# Nanobody replacements at the RsfS interface

The target is the bacterial ribosomal silencing factor RsfS.

Target sequence: MQGKALQDFVIDKIDDLKGQDIVTLDVKGKSSITDCMIICTGTSTRHVVSIANHVVQESRAAGLIPFGVEGENVADWVVVDLGDVIVHVMQEESRQLYELEKLWG

Starting nanobody, numbered sequentially along the chain: QVQLVESGGGLVQAGGSLRLSCAASGFTFEEYVFHWYRQAPGKEREWVAAIAPFSDTTHYADSVKGRFTISRDNAKNTVYLQMNSLKPEDTAVYYCNVSRLTPSFRIEDYWGQGTQVTVSA

Structure prediction before any mutation:
């Protein structure tokens, strides 16, 4: 599962747990290691972890082993690296602070 | 090479003011989130303030809101912490920290050496 199908899969899994403000950024030409960033907001550190874990667990069940997961301990921003898609689950404060959409959009 | 150099610390009486500076080199200054942290003797390092790279949106710990102001000067590659109405409990080593999401989508950060702030009663 790759490309648009992977993007749609990730969006569906974020929606399953009511992740907010989902944004997809095409980063082809800006990064050599991925095609797409998907950014969403969790309402608490627990919600952020739950969304990220759901994406990880469902990806594994579909035969796609994540390359990495970072940020779980602090949980204001968790990154799930699926290769073609990198998922950012963030609390609102971290999302406003790091401004990934301005940096990579 | 990334370098962060803090300055402006010193001894000040309670109620006084200090301005800390963090001079940065070796990276694209405008793309990084800047933080100030502090660590009092025998205590864990605590976050103080942050400033966003593009909007200059600022964030503060509750213990310093209304007294401290973080700002950045992109032309000088420098971040400041203006500390007003200082209290003895503000006594700590203050550290500058920078972080961003790298092109390889890892969280990367760097720390300065720290500058001492001492607030006497």
């Amino acid at each position: 599962m790759q490309g648009k199908a992977l993007q749609d899969f990730v969006i569906d899994k974020i929606d399953d747990l009511k992740g907010q403000d989902i944004v997809t950024l095409d980063v082809k030409g800006k990064s050599s290691i991925t095609d797409c960033m998907i950014i969403c907001t969790g309402t608490s550190t627990r919600h952020v972890v739950s969304i990220a874990n759901h994406v990880v667990q469902e990806s594994r069940a579909a035969g796609l082993i994540p390359f990495g997961v970072e940020g779980e301990n602090v949980a204001d921003w968790v990154v799930v690296d699926l290769g073609d898609v990198i998922v950012h689950v963030m609390q609102e404060e971290s999302r406003q602070l790091y401004e990934l959409e301005k940096l990579w959009g | 090479q990334v370098q962060l150099v803090e300055s402006g610390g010193g001894l000040v009486q309670a109620g006084g003011s200090l301005r800390l500076s963090c001079a940065a080199s070796g990276f694209t200054f405008e793309e990084y989130v800047f933080h100030w942290y502090r660590q009092a003797p025998g205590k864990e390092r605590e976050w103080v303030a942050a400033i966003a790279p593009f909007s200059d949106t600022t964030h503060y710990a509750d213990s310093v809101k209304g007294r401290f102001t973080i700002s950045r000067d992109n032309a000088k590659n420098t971040v400041y912490l203006q500390m007003n109405s200082l209290k003895p409990e503000d006594t700590a080593v203050y550290y500058c920290n920078v972080s961003r999401l790298t092109p390889s989508f890892r969280i990367e950060d760097y720390w300065g050496q720290g500058t001492q702030v001492t607030v006497s009663a």

Every structure and effect on binding described here is predicted by computation rather than measured.

## Round 1: F105G

F105G comes out behind the starting design in the prediction. The binder's Phe105, in CDR3, rests against target Ser31, Ile33, Thr34, Met37, Ile86 and Trp104. Glycine presumably leaves this largely hydrophobic patch uncovered, although the variant cannot be placed reliably.

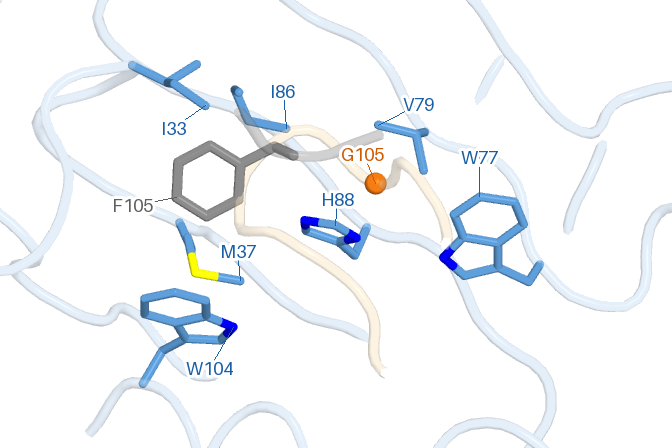
F105G near target Ile33, Met37, Ile86 and Trp104, with the old side chain gray, the new orange and target residues blue. Each close-up shows one of several predicted models, with close polar atoms joined by dashes; the text follows the consensus of the predictions, so the two can differ.

## Round 2: E31L

E31L is predicted to be damaging. Glu31 in CDR1 lies against target Leu103, which might seem a natural partner for leucine. The variant's binding geometry is uncertain, and the contacts do not explain the loss.

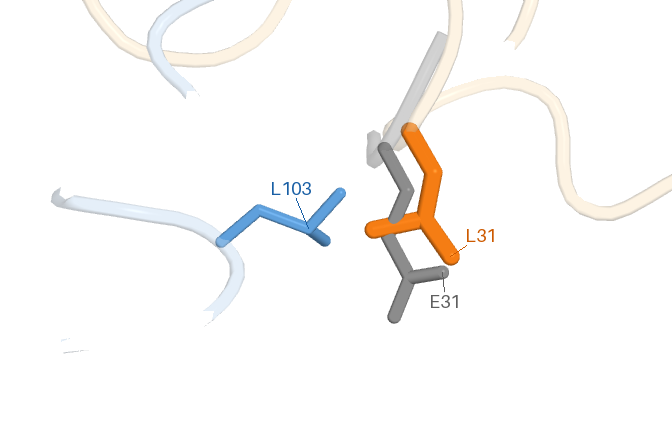
E31L beside target Leu103.

## Round 3: F54M, S55R, F105N

Together, F54M, S55R and F105N fall far behind in the prediction. In the incumbent, still the starting design, Phe54 and Ser55 of CDR2 hydrogen-bond to target Glu99, and Phe54 also meets target Lys102 and Leu103. No dependable complex emerges for the variant. Polar Asn105 probably suits the target's hydrophobic patch poorly, but its share cannot be separated.

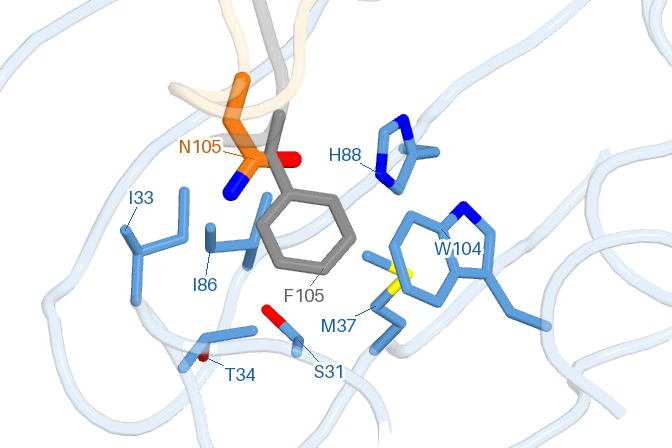
F105N among target Ile33, Met37, Ile86 and Trp104.

## Round 4: I51H, A52F

The pair I51H and A52F is predicted to be severely damaging. In CDR2, Ile51 only grazes target Leu97, while Ala52 sits against Leu97 and Glu99. A phenyl ring may not fit where a methyl group does, though there is no trustworthy placement to confirm this.

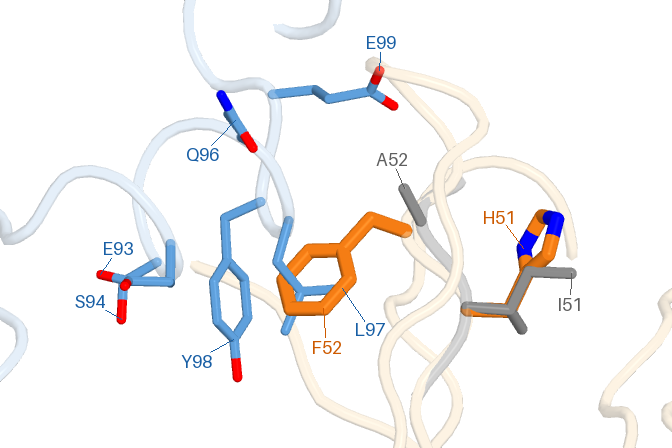
A52F and I51H laid onto the incumbent's pose, near target Leu97, Tyr98 and Glu99.

## Round 5: V33R, H35R, I107T

With V33R, H35R and I107T, the prediction drops far behind the incumbent. In CDR1, Val33 contacts target Leu97 and Tyr98, and His35 hydrogen-bonds to that tyrosine; Ile107 of CDR3 leans on target Trp77. The new contacts are unresolved, but long, charged arginines and a smaller, polar threonine seem ill suited to these mostly nonpolar partners.

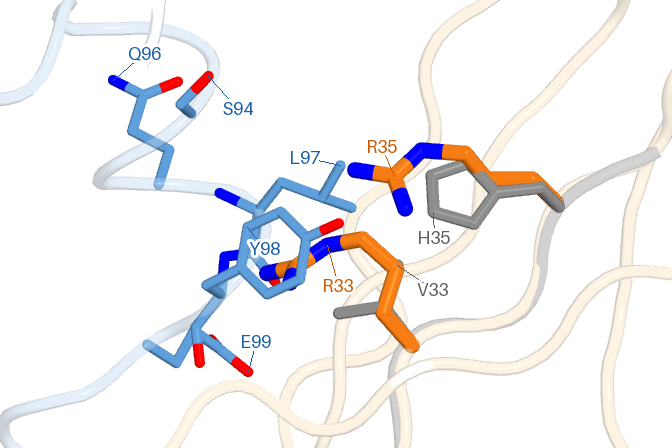
V33R and H35R laid onto the incumbent's pose, near target Leu97 and Tyr98.

## Round 6: S55D

S55D alone is predicted to do heavy damage. The binder's Ser55 hydrogen-bonds to target Glu99, partly through backbone. Aspartate would replace a hydroxyl donor with a negative charge beside that carboxylate, so repulsion is a plausible cause, although the variant finds no convincing position.

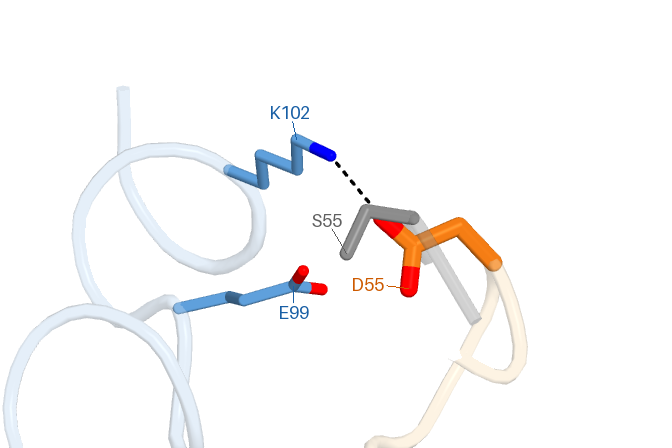
S55D near target Glu99 and Lys102.

## Round 7: S99L, R106G

Combining S99L and R106G leaves the design behind in the prediction. In CDR3, Ser99 hydrogen-bonds to target Tyr98 and Arg106 forms a salt bridge with target Glu70. Neither new residue can supply the same polar interaction. The modelled complex is unreliable, and either loss could matter.

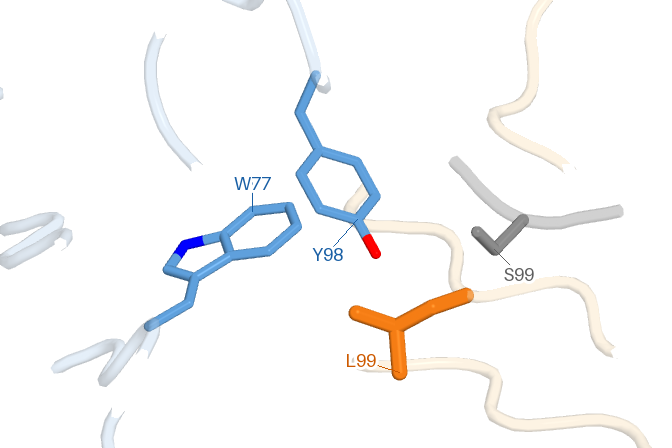
S99L beside target Trp77 and Tyr98.

## Round 8: V33I, A52M, F54M

V33I, A52M and F54M are jointly predicted to be very damaging. The original binder residues all contact the target stretch from Leu97 to Leu103. Enlarging both positions 33 and 52 may crowd target Leu97, but the variant is too uncertainly docked to tell.

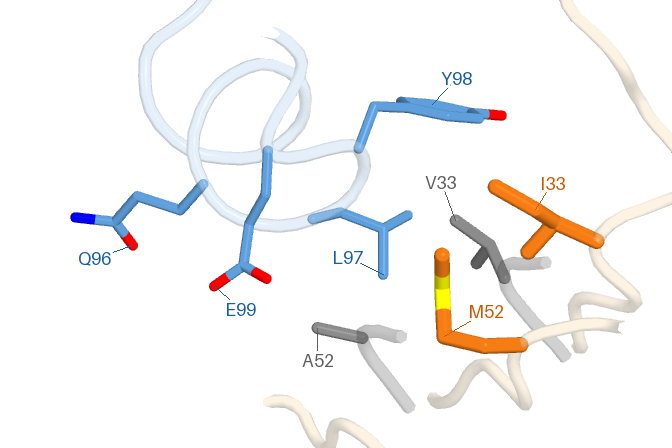
V33I and A52M around target Leu97, Tyr98 and Glu99.

## Round 9: A52S, R100G, T102S

The set A52S, R100G and T102S comes out ahead in the prediction, giving a new incumbent. Binder Ser52 stays small and keeps alanine's contacts with target Leu97 and Glu99. In CDR3, Gly100 brushes target Trp77 and Tyr98, where arginine has no consistent partner, and Ser102 gives up a faint contact with target Trp104.

Elsewhere, binder Ser99 now packs against target Tyr98, and binder Ile107 gains packing and a backbone hydrogen bond with target Glu70. Glycine may let CDR3 settle more closely, but the credit belongs to the set.

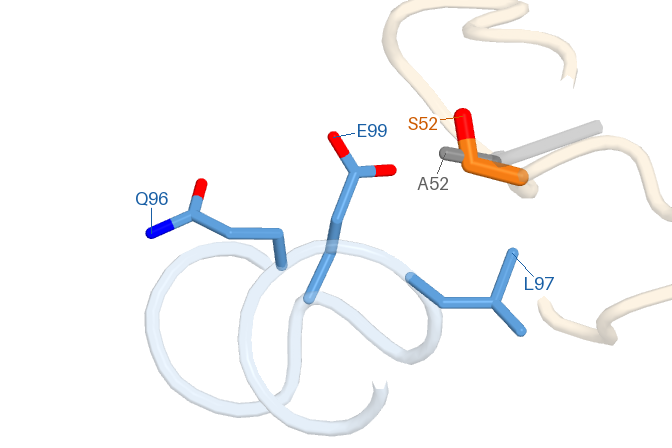
A52S beside target Gln96, Leu97 and Glu99.

## Round 10: F54S

F54S is predicted to be advantageous and is carried forward. The binder loses the ring's packing against target Glu99, Lys102 and Leu103, but Ser54 keeps the backbone hydrogen bond to Glu99 and adds one through its side chain. Binder Ser55 releases Glu99, while binder Asp56 forms a salt bridge with target Lys102 despite approaching the like-charged Glu99. The rearranged polar network apparently outweighs the lost packing.

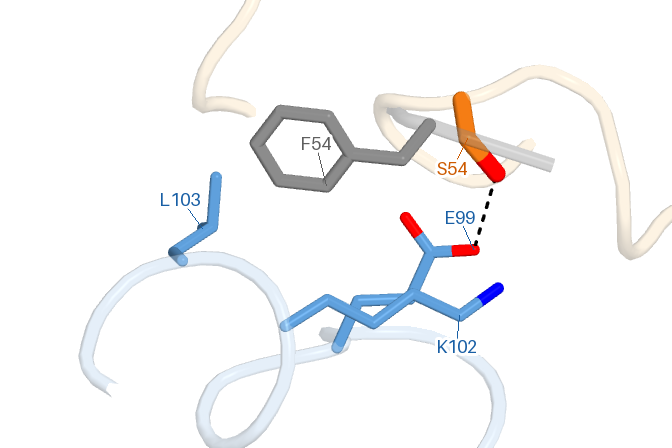
F54S near target Glu99, Lys102 and Leu103.

## Round 11: E31L, A50V, P53Y

Adding E31L, A50V and P53Y puts the design far behind in the prediction. The incumbent's Glu31, Ala50 and Pro53 touch target Leu103, Leu97 and Glu99, respectively. No credible arrangement is found for the variant. Extra bulk and the loss of proline's rigidity could distort CDR2.

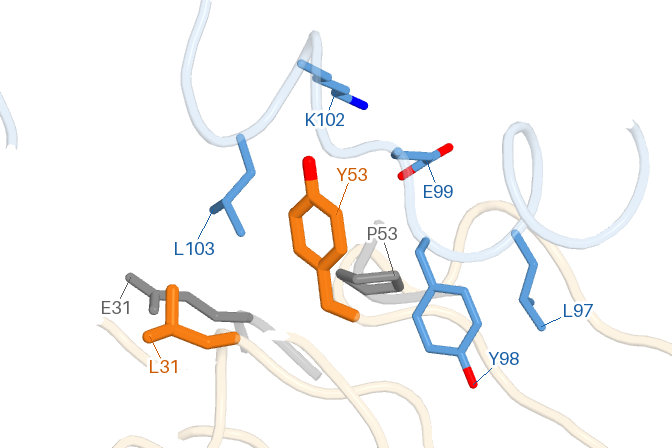
P53Y and E31L near target Leu97, Glu99 and Leu103.

## Round 12: E31L, S99H

E31L paired with S99H moves ahead in the prediction, and both join the incumbent. Binder His99 retains serine's hydrogen bond and packing with target Tyr98, and its ring also reaches target Trp77. Binder Leu31 only skims target Leu103, which binder Pro53 now contacts. The binder's His59 gains a hydrogen bond and packing with target Glu93, while its Phe105 and Arg106 lose some packing.

Since E31L alone is unfavorable in round 2, histidine is the likelier source of the gain, though it is not tested separately.

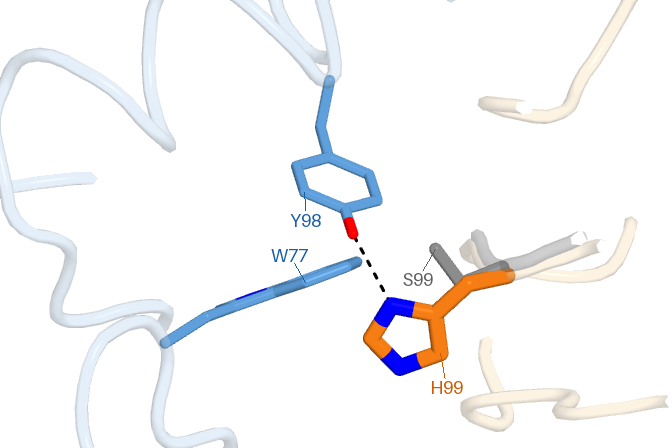
S99H beside target Trp77 and Tyr98.

## Round 13: D56G, H99Y, F105G

For D56G, H99Y and F105G, the predicted damage is large. Binder Gly56 loses the salt bridge to target Lys102, and Tyr99 packs against target Trp77 and Tyr98 without histidine's hydrogen bond. Gly105 keeps only a glancing contact with target Ile33 in place of phenylalanine's broad coverage. Binder His59 also leaves target Glu93, and renewed bonding between binder Ser55 and target Glu99 evidently does not compensate.

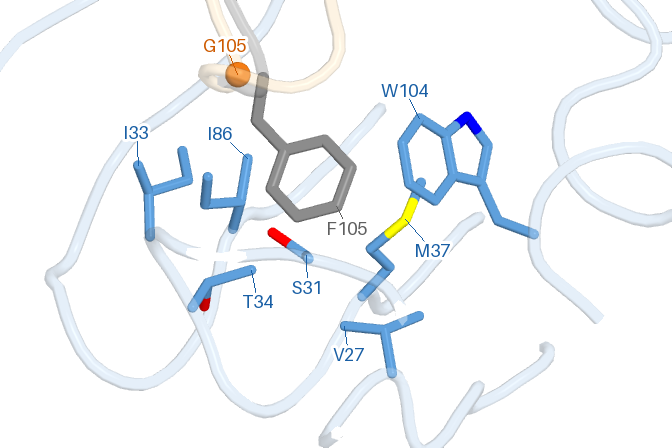
F105G among target Val27, Ile33, Met37, Ile86 and Trp104.

## Round 14: G100S, F105S

G100S with F105S trails the incumbent by a wide margin in the prediction. Binder Ser105 leaves the hydrophobic patch and hydrogen-bonds to target Asp81, while binder Pro103 moves against target Met37 and Trp104. Ser100 loses glycine's light contacts, and neighboring Leu101 loses target His88 and Leu100. This suggests a shifted CDR3 whose new contacts are a poor exchange for the old.

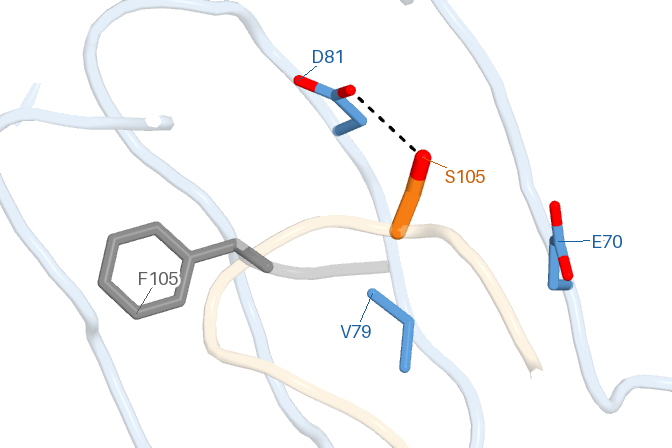
F105S, with the old binder laid onto the new pose, near target Glu70, Val79 and Asp81.

## Round 15: S52K

S52K is predicted to be strongly damaging. The incumbent's Ser52 nestles against target Leu97 and Glu99 and by now hydrogen-bonds to the latter. Lysine offers a complementary charge, yet yields no well-defined complex. As with phenylalanine and methionine here, the likely problem is size.

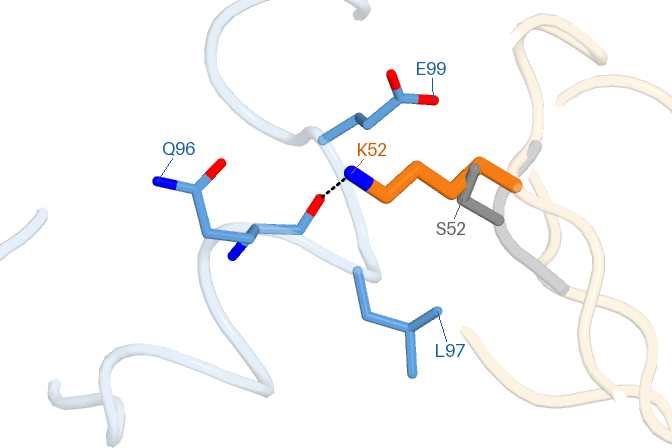
S52K beside target Gln96, Leu97 and Glu99.

## Round 16: H59R, H99L, F105I

The combination of H59R, H99L and F105I comes out far behind in the prediction. Binder Arg59 trades the hydrogen bond with target Glu93 for one with Gln96 and loses target Leu97. Binder Leu99 still meets target Tyr98, but lacks the hydrogen bond and the Trp77 contact. Ile105 of CDR3 reaches only target Ile33 and Ile86. Hydrophobicity alone may not substitute for the rings at 99 and 105, though the effects are entangled.

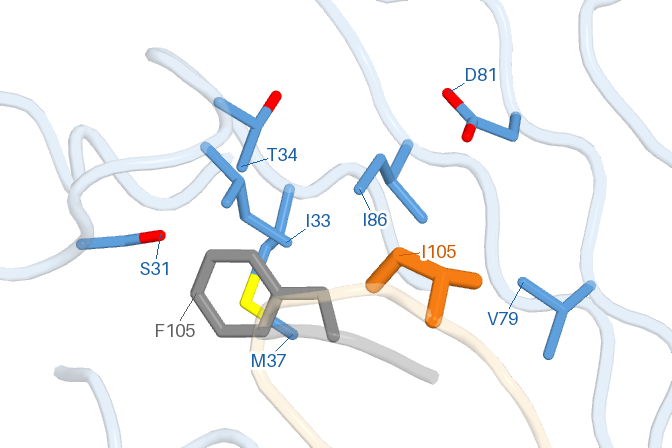
F105I among target Ile33, Met37 and Ile86.

## Round 17: V33P

V33P brings a large predicted setback. Binder Pro33 still contacts target Leu97 and Tyr98, but the binder's His35 and His99 lose their hydrogen bonds to Tyr98, and its His59 separates from Leu97. Binder Phe105 regains target Ile33. Proline's constrained backbone probably displaces neighboring side chains even while preserving its own contacts.

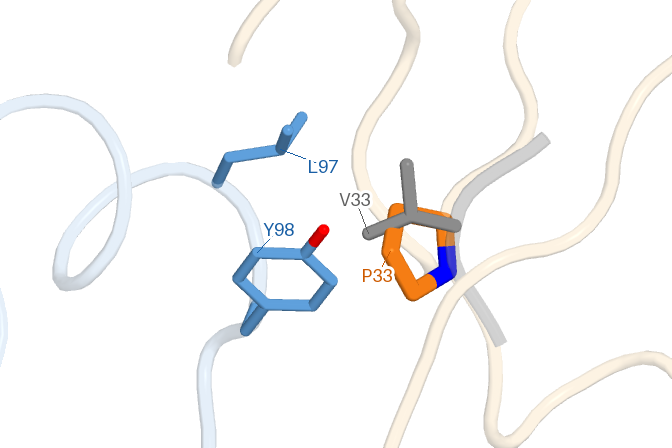
V33P beside target Leu97 and Tyr98.

## The resulting design

The best design is the incumbent from round 12, far ahead of the start in the prediction and with a confidently modelled interface. It carries E31L, A52S, F54S, S99H, R100G and T102S.

Final sequence: QVQLVESGGGLVQAGGSLRLSCAASGFTFELYVFHWYRQAPGKEREWVAAISPSSDTTHYADSVKGRFTISRDNAKNTVYLQMNSLKPEDTAVYYCNVHGLSPSFRIEDYWGQGTQVTVSA

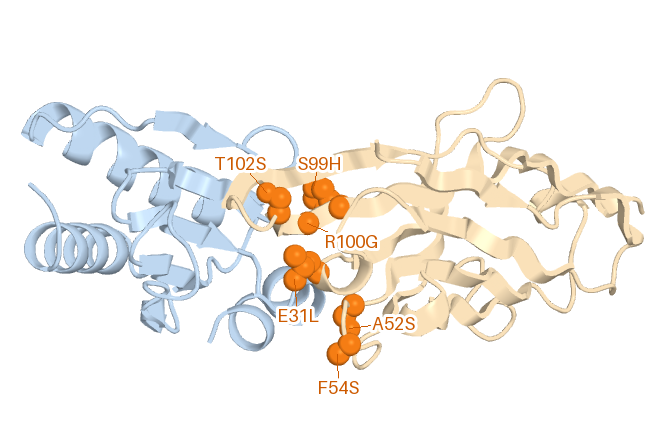
The whole final complex, with the target pale blue, the binder pale orange and side chains that differ from the start as orange spheres.

## What RsfS wants from a binder

The predictions favor a CDR3 with a large aromatic side chain at 105, covering the target patch around Met37, Ile86 and Trp104. Hydrophobic Leu101 and Ile107 of the binder meet target Trp77, and its Arg106 pairs with target Glu70. Target Tyr98 appears to want both packing and hydrogen bonds, supplied by binder Val33, His35 and His99.

In CDR2, the predictions favor small hydroxyl side chains at 52 and 54 facing target Glu99, supported by Asp56 opposite target Lys102 and His59 opposite target Glu93.

They argue against bulk at binder position 52, aspartate at 55, proline at 33 and shrinking Phe105. Arginines at 33 and 35 also look unfavorable, although that evidence comes only from combined replacements.